# Designing a nanobody against a sponge CARD protein

A methionine sits at the heart of this binding site, on a helix where the starting nanobody's CDR2 and CDR3 loops meet. It belongs to a CARD domain-containing protein from the sponge Amphimedon queenslandica. Every structure here, and the direction of every change in binding, is computed and has not been checked by measurement.

Target sequence: MSLSDPVNINRSPPTAPFPPTQNSTFRGDIAHKAMTECTGMIKDYGIDNIHFLVDKLLEHKIISERKKKEITDGYTRQTAGERMDELLHIISSSIKMDGEVFGIFIDILREEGTRVTNALAGKLMEKYKE

Starting nanobody: QVQLQESGGGLVQAGGSLRLSCAASGRTSSLYAMGWFRQAPGKEREFVATIVGRYGNTYYTDSVKGRFTISRDNAKNTVYLQMNSLKPDDTAVYYCAASELVLNSAADPGNYDYWGQGTQVTVSS

A model of the two together, with the target as the first chain:
């Protein structure tokens, strides 16, 4: 279509609402890779306090109330491991969309503050910085 | 309660350009993401582009990359879709969508809480 179209009289100004995120603490692509490389370790740690994790994800608007119920609802017959797998996929996918989610996940792990969750938080940060 | 109002649709010849706007009103401070979907007759609603988060990361479906640009003006609570190099295959009703949640998938319409009424874009040969 030519620029002579009668209703298309304006060139769109090039407006990026934000530059590529030099302002983000975490880059989503790097953080996603760190999560992926740690997935086996997370599963091997057997994080058992799924209710704490789910409540914090809800608080940070990473999951909805409906998603919380789906994960914790006895109707779906998921094992604890399958429920953790689903949560980790949600978190990892959200991190890819927005690197700030990685920092939130680290904060949740350290807020829970067990030996396991603190070690995992440290490992995730280590992998992010490699 | 968030309401979305699209504008800027119309008829354009192939190769032409249009700019869609979506103004959000109501409790817009709760919005995490705004984006665009489109639906051609007889097809499922498909993802086009979204802009998310405080830093405004953008995501596009493959068929529009390099041709469409999503942007936003936070002061006006408005998101724009600049559509260049339009093709007949781009003909569809374009819907603005918004989410209060962090997205785990840009392309899943179920992740968006609010929808506009749609604006028709028609690209003729």
């Amino acid at each position: 279509m030519s620029l002579s179209d009668p209703v298309n009289i304006n060139r769109s100004p090039p407006t990026a609402p934000f530059p590529p995120t030099q302002n983000s603490t975490f880059r989503g692509d790097i953080a996603h890779k760190a999560m992926t490389e740690c997935t086996g370790m997370i599963k091997d740690y057997g994080i058992d306090n799924i209710h704490f994790l789910v409540d914090k994800l809800l608080e940070h608007k990473i999951i909805s109330e409906r998603k919380k119920k789906e994960i914790t609802d006895g109707y779906t017959r998921q094992t604890a491991g399958e429920r953790m797998d689903e949560l980790l996929h949600i978190i990892s996918s959200s991190i890819k969309m927005d690197g700030e989610v990685f920092g939130i996940f680290i904060d949740i792990l350290r807020e829970e503050g067990t030996r396991v969750t603190n070690a995992l938080a440290g490992k995730l940060m280590e992998k992010y910085k490699e | 309660q968030v309401q979305l109002q699209e504008s800027g649709g119309g008829l354009v010849q192939a190769g032409g350009s249009l700019r869609l706007s979506c103004a959000a009103s109501g409790r817009t401070s709760s919005l995490y993401a705004m984006g665009w979907f489109r639906q051609a007759p007889g097809k499922e609603r498909e993802f086009v582009a979204t802009i998310v988060g405080r830093y405004g990361n953008t995501y596009y479906t493959d068929s529009v990359k390099g041709r469409f640009t999503i942007s936003r003006d936070n002061a006006k609570n408005t998101v724009y879709l600049q559509m260049n190099s339009l093709k007949p295959d781009d003909t569809a009703v374009y819907y603005c969508a918004a989410s209060e949640l962090v997205l785990n998938s840009a392309a899943d319409p179920g992740n968006y809480d609010y929808w506009g009424q749609g604006t028709q874009v028609t690209v003729s040969s």

Numbering runs sequentially along each chain, without an antibody scheme. Initially, the binder's Tyr59, Leu103 and Ala106 surround target Met97, while its Leu101 and Val102 lie along the target stretch from Lys61 to Ser64. Binder Tyr32 hydrogen-bonds to target Asp98, and binder Arg54 forms a salt bridge with target Glu100. Each step alters the template, meaning the best design so far.

1. L103I, in CDR3, improves predicted binding. Both side chains rest against target Met97, but the pose shifts, bringing binder Val102 against target Ser94 and binder Asn104 against target Ser93. Isoleucine branches closer to the backbone, which may settle the loop better along this helix. The change is kept.

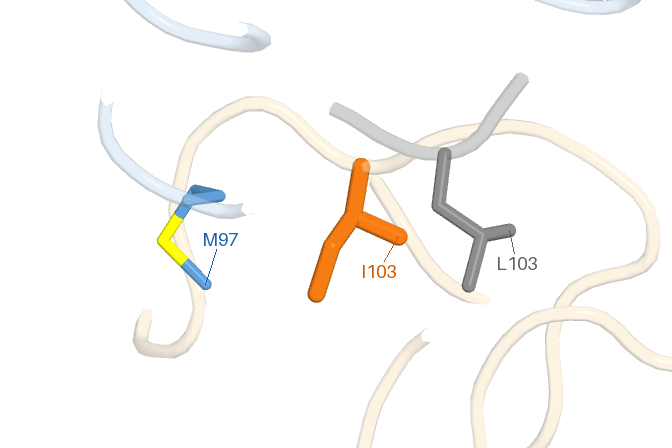
L103I beside target Met97, with the old side chain gray, the new one orange and the target blue. In every panel, a dashed line is a polar contact in that particular model; a bond that most other predictions lack is treated as absent in the text.

2. With Y55R/P109L, computed binding goes up. In CDR2, Tyr55 lay against target Ser24 and Glu100, whereas arginine meets Thr25 in a shifted pose. CDR3 position 109 has no lasting target contact before or after. This step alone cannot divide the credit, and both changes enter the template.

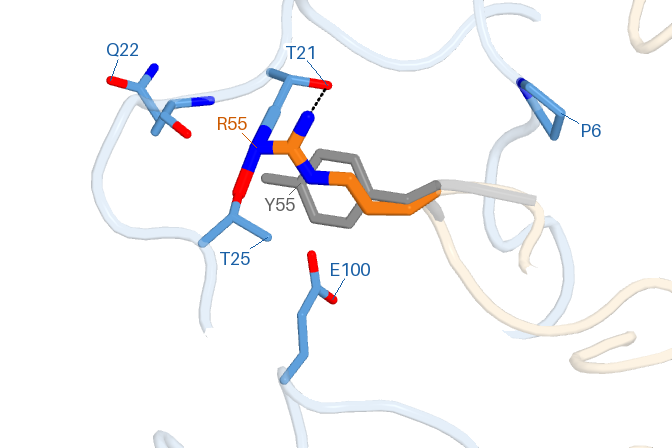
Y55R near target Thr25 and Glu100, with the old binder laid onto the new pose.

3. L31I/R54Y is predicted to bind much more weakly. CDR1's Leu31 had no steady contact, but CDR2's Arg54 lay against target Phe18 and paired with target Glu100. Losing that charge pair is a plausible cause, though the changes are not separated and the variant cannot be placed reliably on the target. Neither is kept.

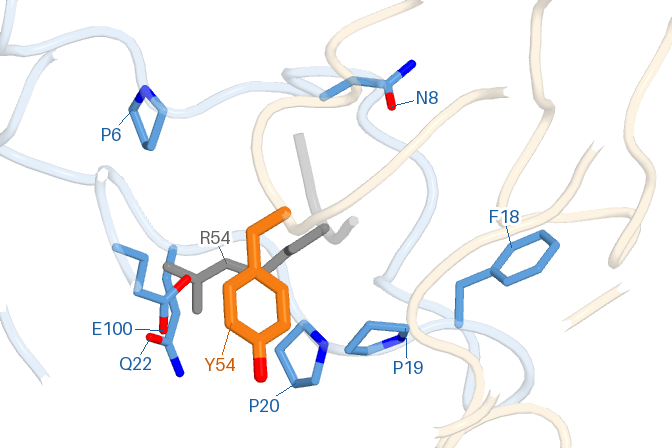
R54Y among target residues including Phe18 and Glu100.

4. G53S, in CDR2, sharply reduces predicted binding. Glycine only grazed target Asn8 and Asp98. Serine finds no stable partner, the binder moves, and its Arg55 leaves target Thr25. The loop may need glycine's small size or backbone freedom, and the template retains it.

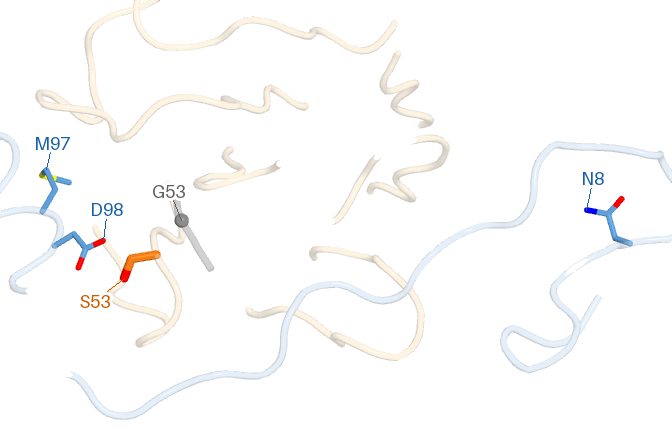
G53S with target Asn8, Met97 and Asp98.

5. For the CDR1 pair L31I/Y32A, computed binding goes down steeply. No trustworthy pose emerges. Tyr32 leaned on target Asn8 and hydrogen-bonded to Asp98, roles that alanine's methyl group is ill suited to fill. That makes Y32A the likelier cause, since Leu31 had no steady partner. The pair is dropped.

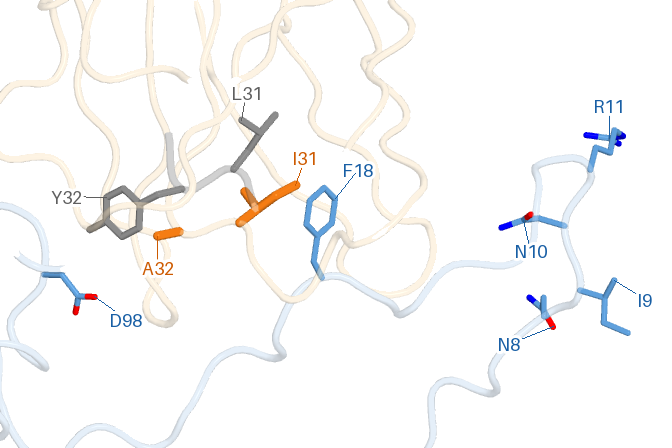
L31I/Y32A near target Asn8, Phe18 and Asp98.

6. S30E, also in CDR1, leaves predicted binding essentially unchanged. Serine brushed target Lys61, and glutamate forms a salt bridge with it as the pose adjusts. The cost of pulling both charges from water may cancel their attraction. The template keeps serine.

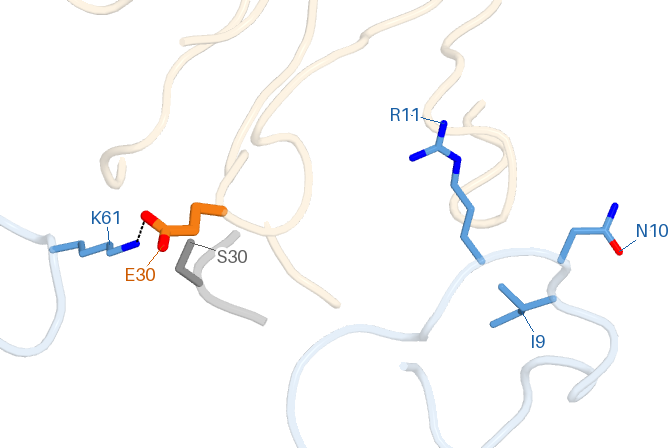
S30E with target Arg11 and Lys61.

7. The reversion R55Y is expected to leave affinity about the same. Tyrosine trades arginine's contact with target Thr25 for one with target Glu100, and binder Ala106 meets target Met97. Since either residue serves, P109L may underlie the gain in step 2, although no direct contact explains how. Arg55 stays.

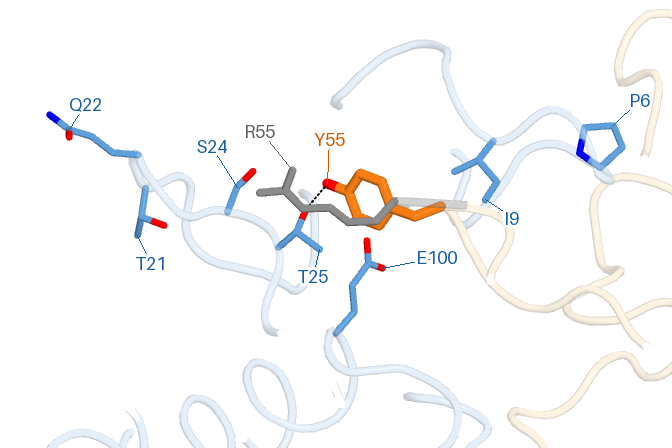
R55Y near target Ser24, Thr25 and Glu100.

8. Y32A alone greatly reduces predicted binding. Again the complex cannot be modelled with confidence, so this change is enough to produce the kind of loss seen in step 5. The tyrosine's contacts with target Asn8 and Asp98 appear to anchor CDR1, and it remains in the template.

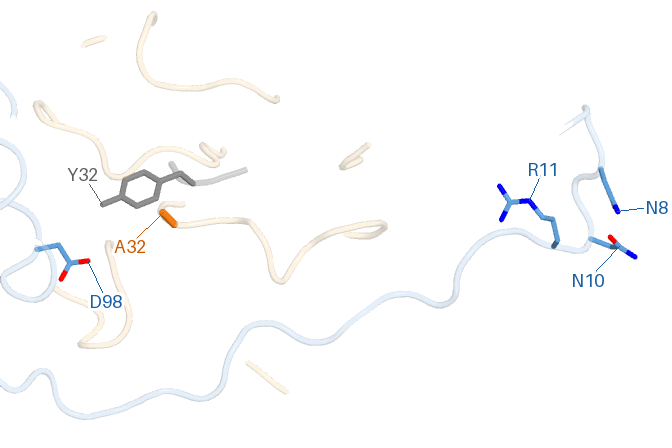
Y32A with target Asn8 and Asp98.

9. L101H, in CDR3, is predicted to bind much more tightly. Histidine sits against target Lys61 and Ser64 as leucine did, but the pose shifts. Binder Asn104 reaches target Ile90 and the backbone of binder Gly110 hydrogen-bonds to target Arg66, while binder Tyr59 loses its bond to the backbone of target Lys96. A polar ring may suit the lysine and serine better and help reseat the loop. This design becomes the template.

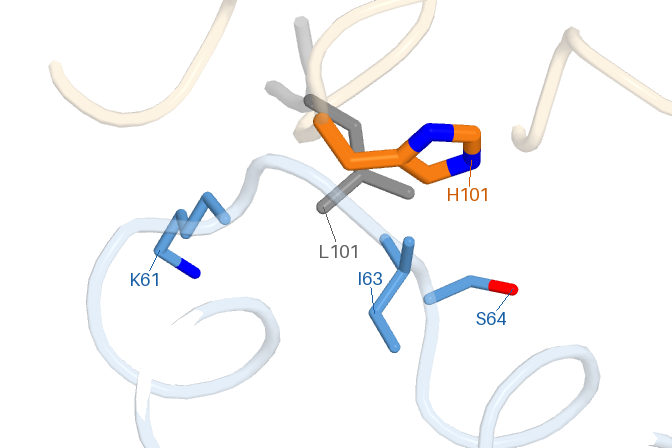
L101H beside target Lys61, Ile63 and Ser64.

10. Y59Q, in CDR2, lowers computed binding. Tyrosine both pressed against target Met97 and hydrogen-bonded to its backbone. Glutamine keeps the contact but loses the bond, perhaps because its reach is shorter, and binder Asn104 slips off target Ser93. The change is discarded.

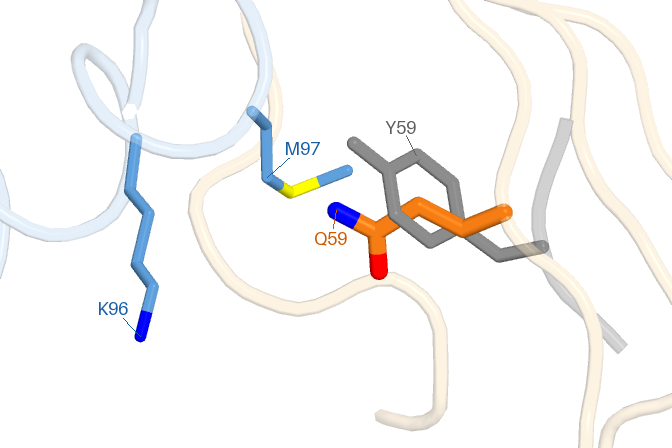
Y59Q with target Lys96 and Met97.

11. Y32H/H101F is expected to reduce affinity. His32 preserves tyrosine's contact and hydrogen bond with target Asp98, and Phe101 adds target Ile63 to its neighbours Lys61 and Ser64. However, the pose moves and binder Asn104 parts from target Ile90 and Ser94. That may outweigh the added contact, but neither change can be blamed alone. The template stands.

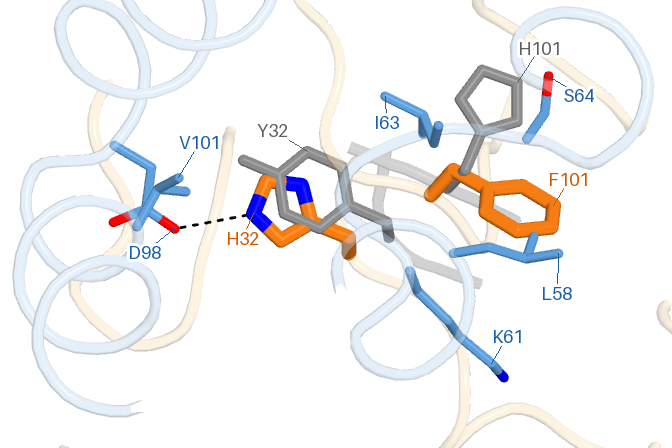
Y32H/H101F with target Lys61, Ile63, Ser64 and Asp98.

12. With Y59H, predicted binding is reduced. Histidine keeps both of tyrosine's interactions with target Met97, and binder Ala106 gains a contact there, yet binder Asn57 loses its hydrogen bond to the Met97 backbone. Tyrosine may better let neighbouring CDR2 residues engage together, and it is retained.

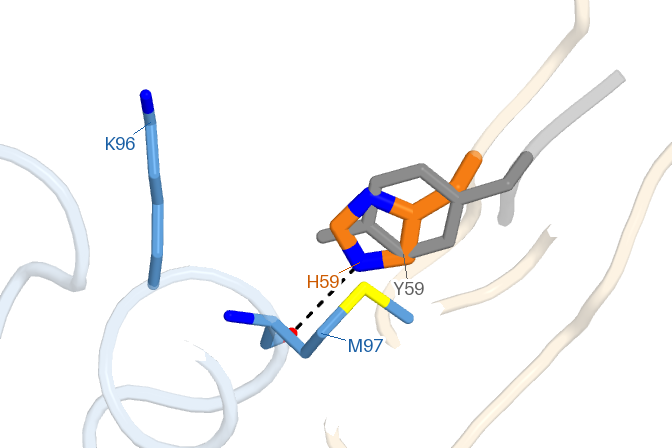
Y59H with target Lys96 and Met97.

13. Y59D/E100K/H101N sends computed binding far down. Asp59 loses hold of target Met97, plausibly because a short, charged side chain suits methionine poorly. In CDR3, Asn101 replaces histidine's contacts with a hydrogen bond to the backbone of target Lys61, which binder position 100 only skims before and after. The individual effects are unresolved, and none of the changes is kept.

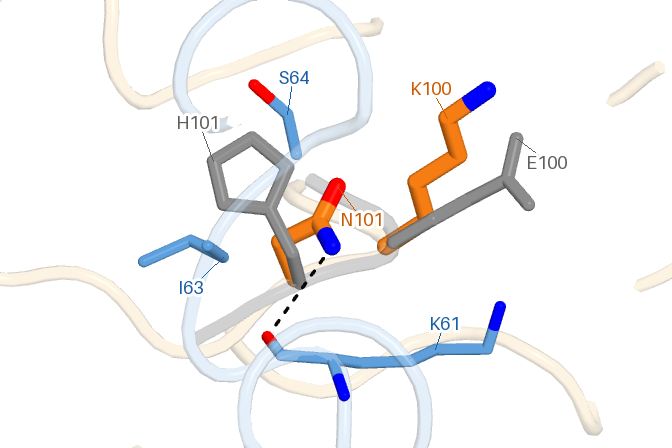
E100K/H101N near target Lys61, Ile63 and Ser64.

14. V52I/E100D/G110E is expected to enhance affinity. In CDR2, the larger Ile52 rests on target Met97, which valine scarcely reached. In CDR3, Asp100 remains at the fringe of target Lys61, and Glu110 keeps the backbone bond to target Arg66 despite nearing the like-charged target Glu70. Binder Asp113 gains a salt bridge with Arg66, while binder Asn104 leaves target Ser93. Fuller packing and the new charge pair may both help, though no change is isolated. All three join the template.

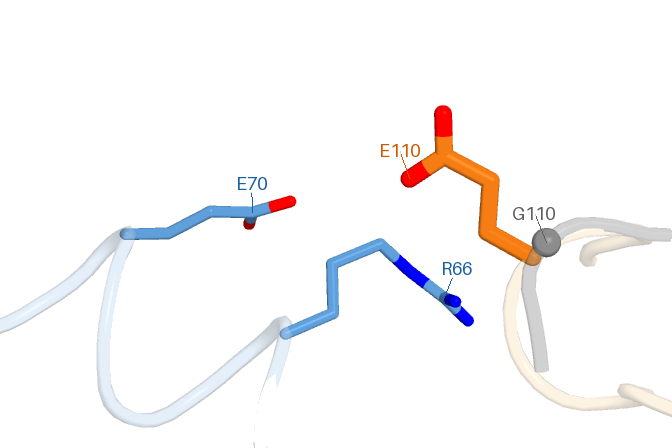
G110E with target Arg66 and Glu70.

15. D100E/V102T, in CDR3, is predicted to bind more weakly. Binder position 100 still hardly meets target Lys61. Thr102 keeps valine's backbone bond to Lys61 and adds hydrogen bonds to target Ser94 and the Ile62 backbone, but no longer nestles against Lys61. The new bonds may not repay the cost of burying a hydroxyl, although D100E could also contribute. Both are rejected.

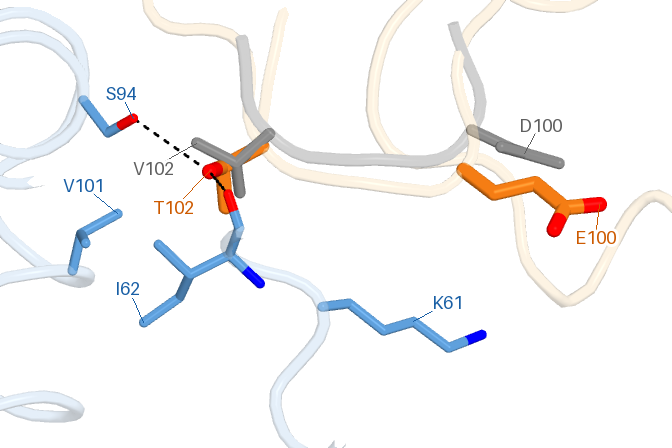
D100E/V102T with target Lys61, Ile62, Ser94 and Val101.

The best design comes from step 14 and carries V52I/Y55R/E100D/L101H/L103I/P109L/G110E. Its predicted binding is greatly improved over the start, and its interface is modelled with confidence.

Final nanobody: QVQLQESGGGLVQAGGSLRLSCAASGRTSSLYAMGWFRQAPGKEREFVATIIGRRGNTYYTDSVKGRFTISRDNAKNTVYLQMNSLKPDDTAVYYCAASDHVINSAADLENYDYWGQGTQVTVSS

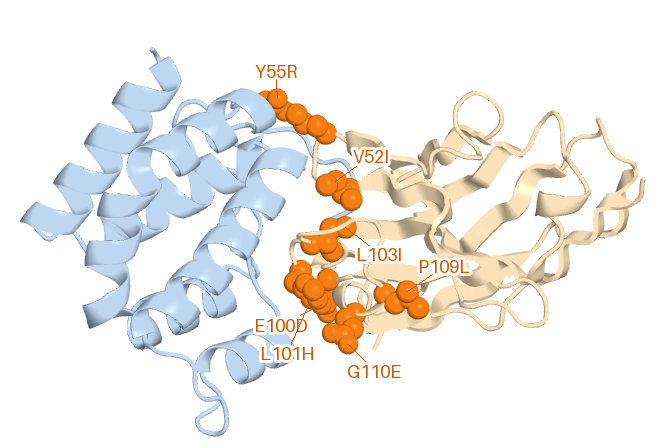
The final complex, with the target pale blue, the binder pale orange and side chains that differ from the start as orange spheres.

The predictions favor a binder that surrounds target Met97 with hydrophobic side chains, here Ile52, Tyr59 and Ile103, while Asn57 and Tyr59 hydrogen-bond to its backbone. Nearby, they favor Tyr32 to bond with target Asp98, Arg54 to pair with target Glu100, and glycine at binder position 53. In CDR3, the preferred arrangement puts histidine at 101 against target Lys61 and Ser64, nonpolar Val102 against target Ile62, and acidic Asp113 opposite target Arg66.

The changes to avoid, by these predictions, are cutting Tyr32 down to alanine, giving position 53 a serine and swapping Tyr59 for smaller polar residues. Removing Arg54's charge or making position 102 polar also looks unfavorable, though each is tested only in combination. An extra salt bridge or hydrogen bond does not by itself ensure better computed binding.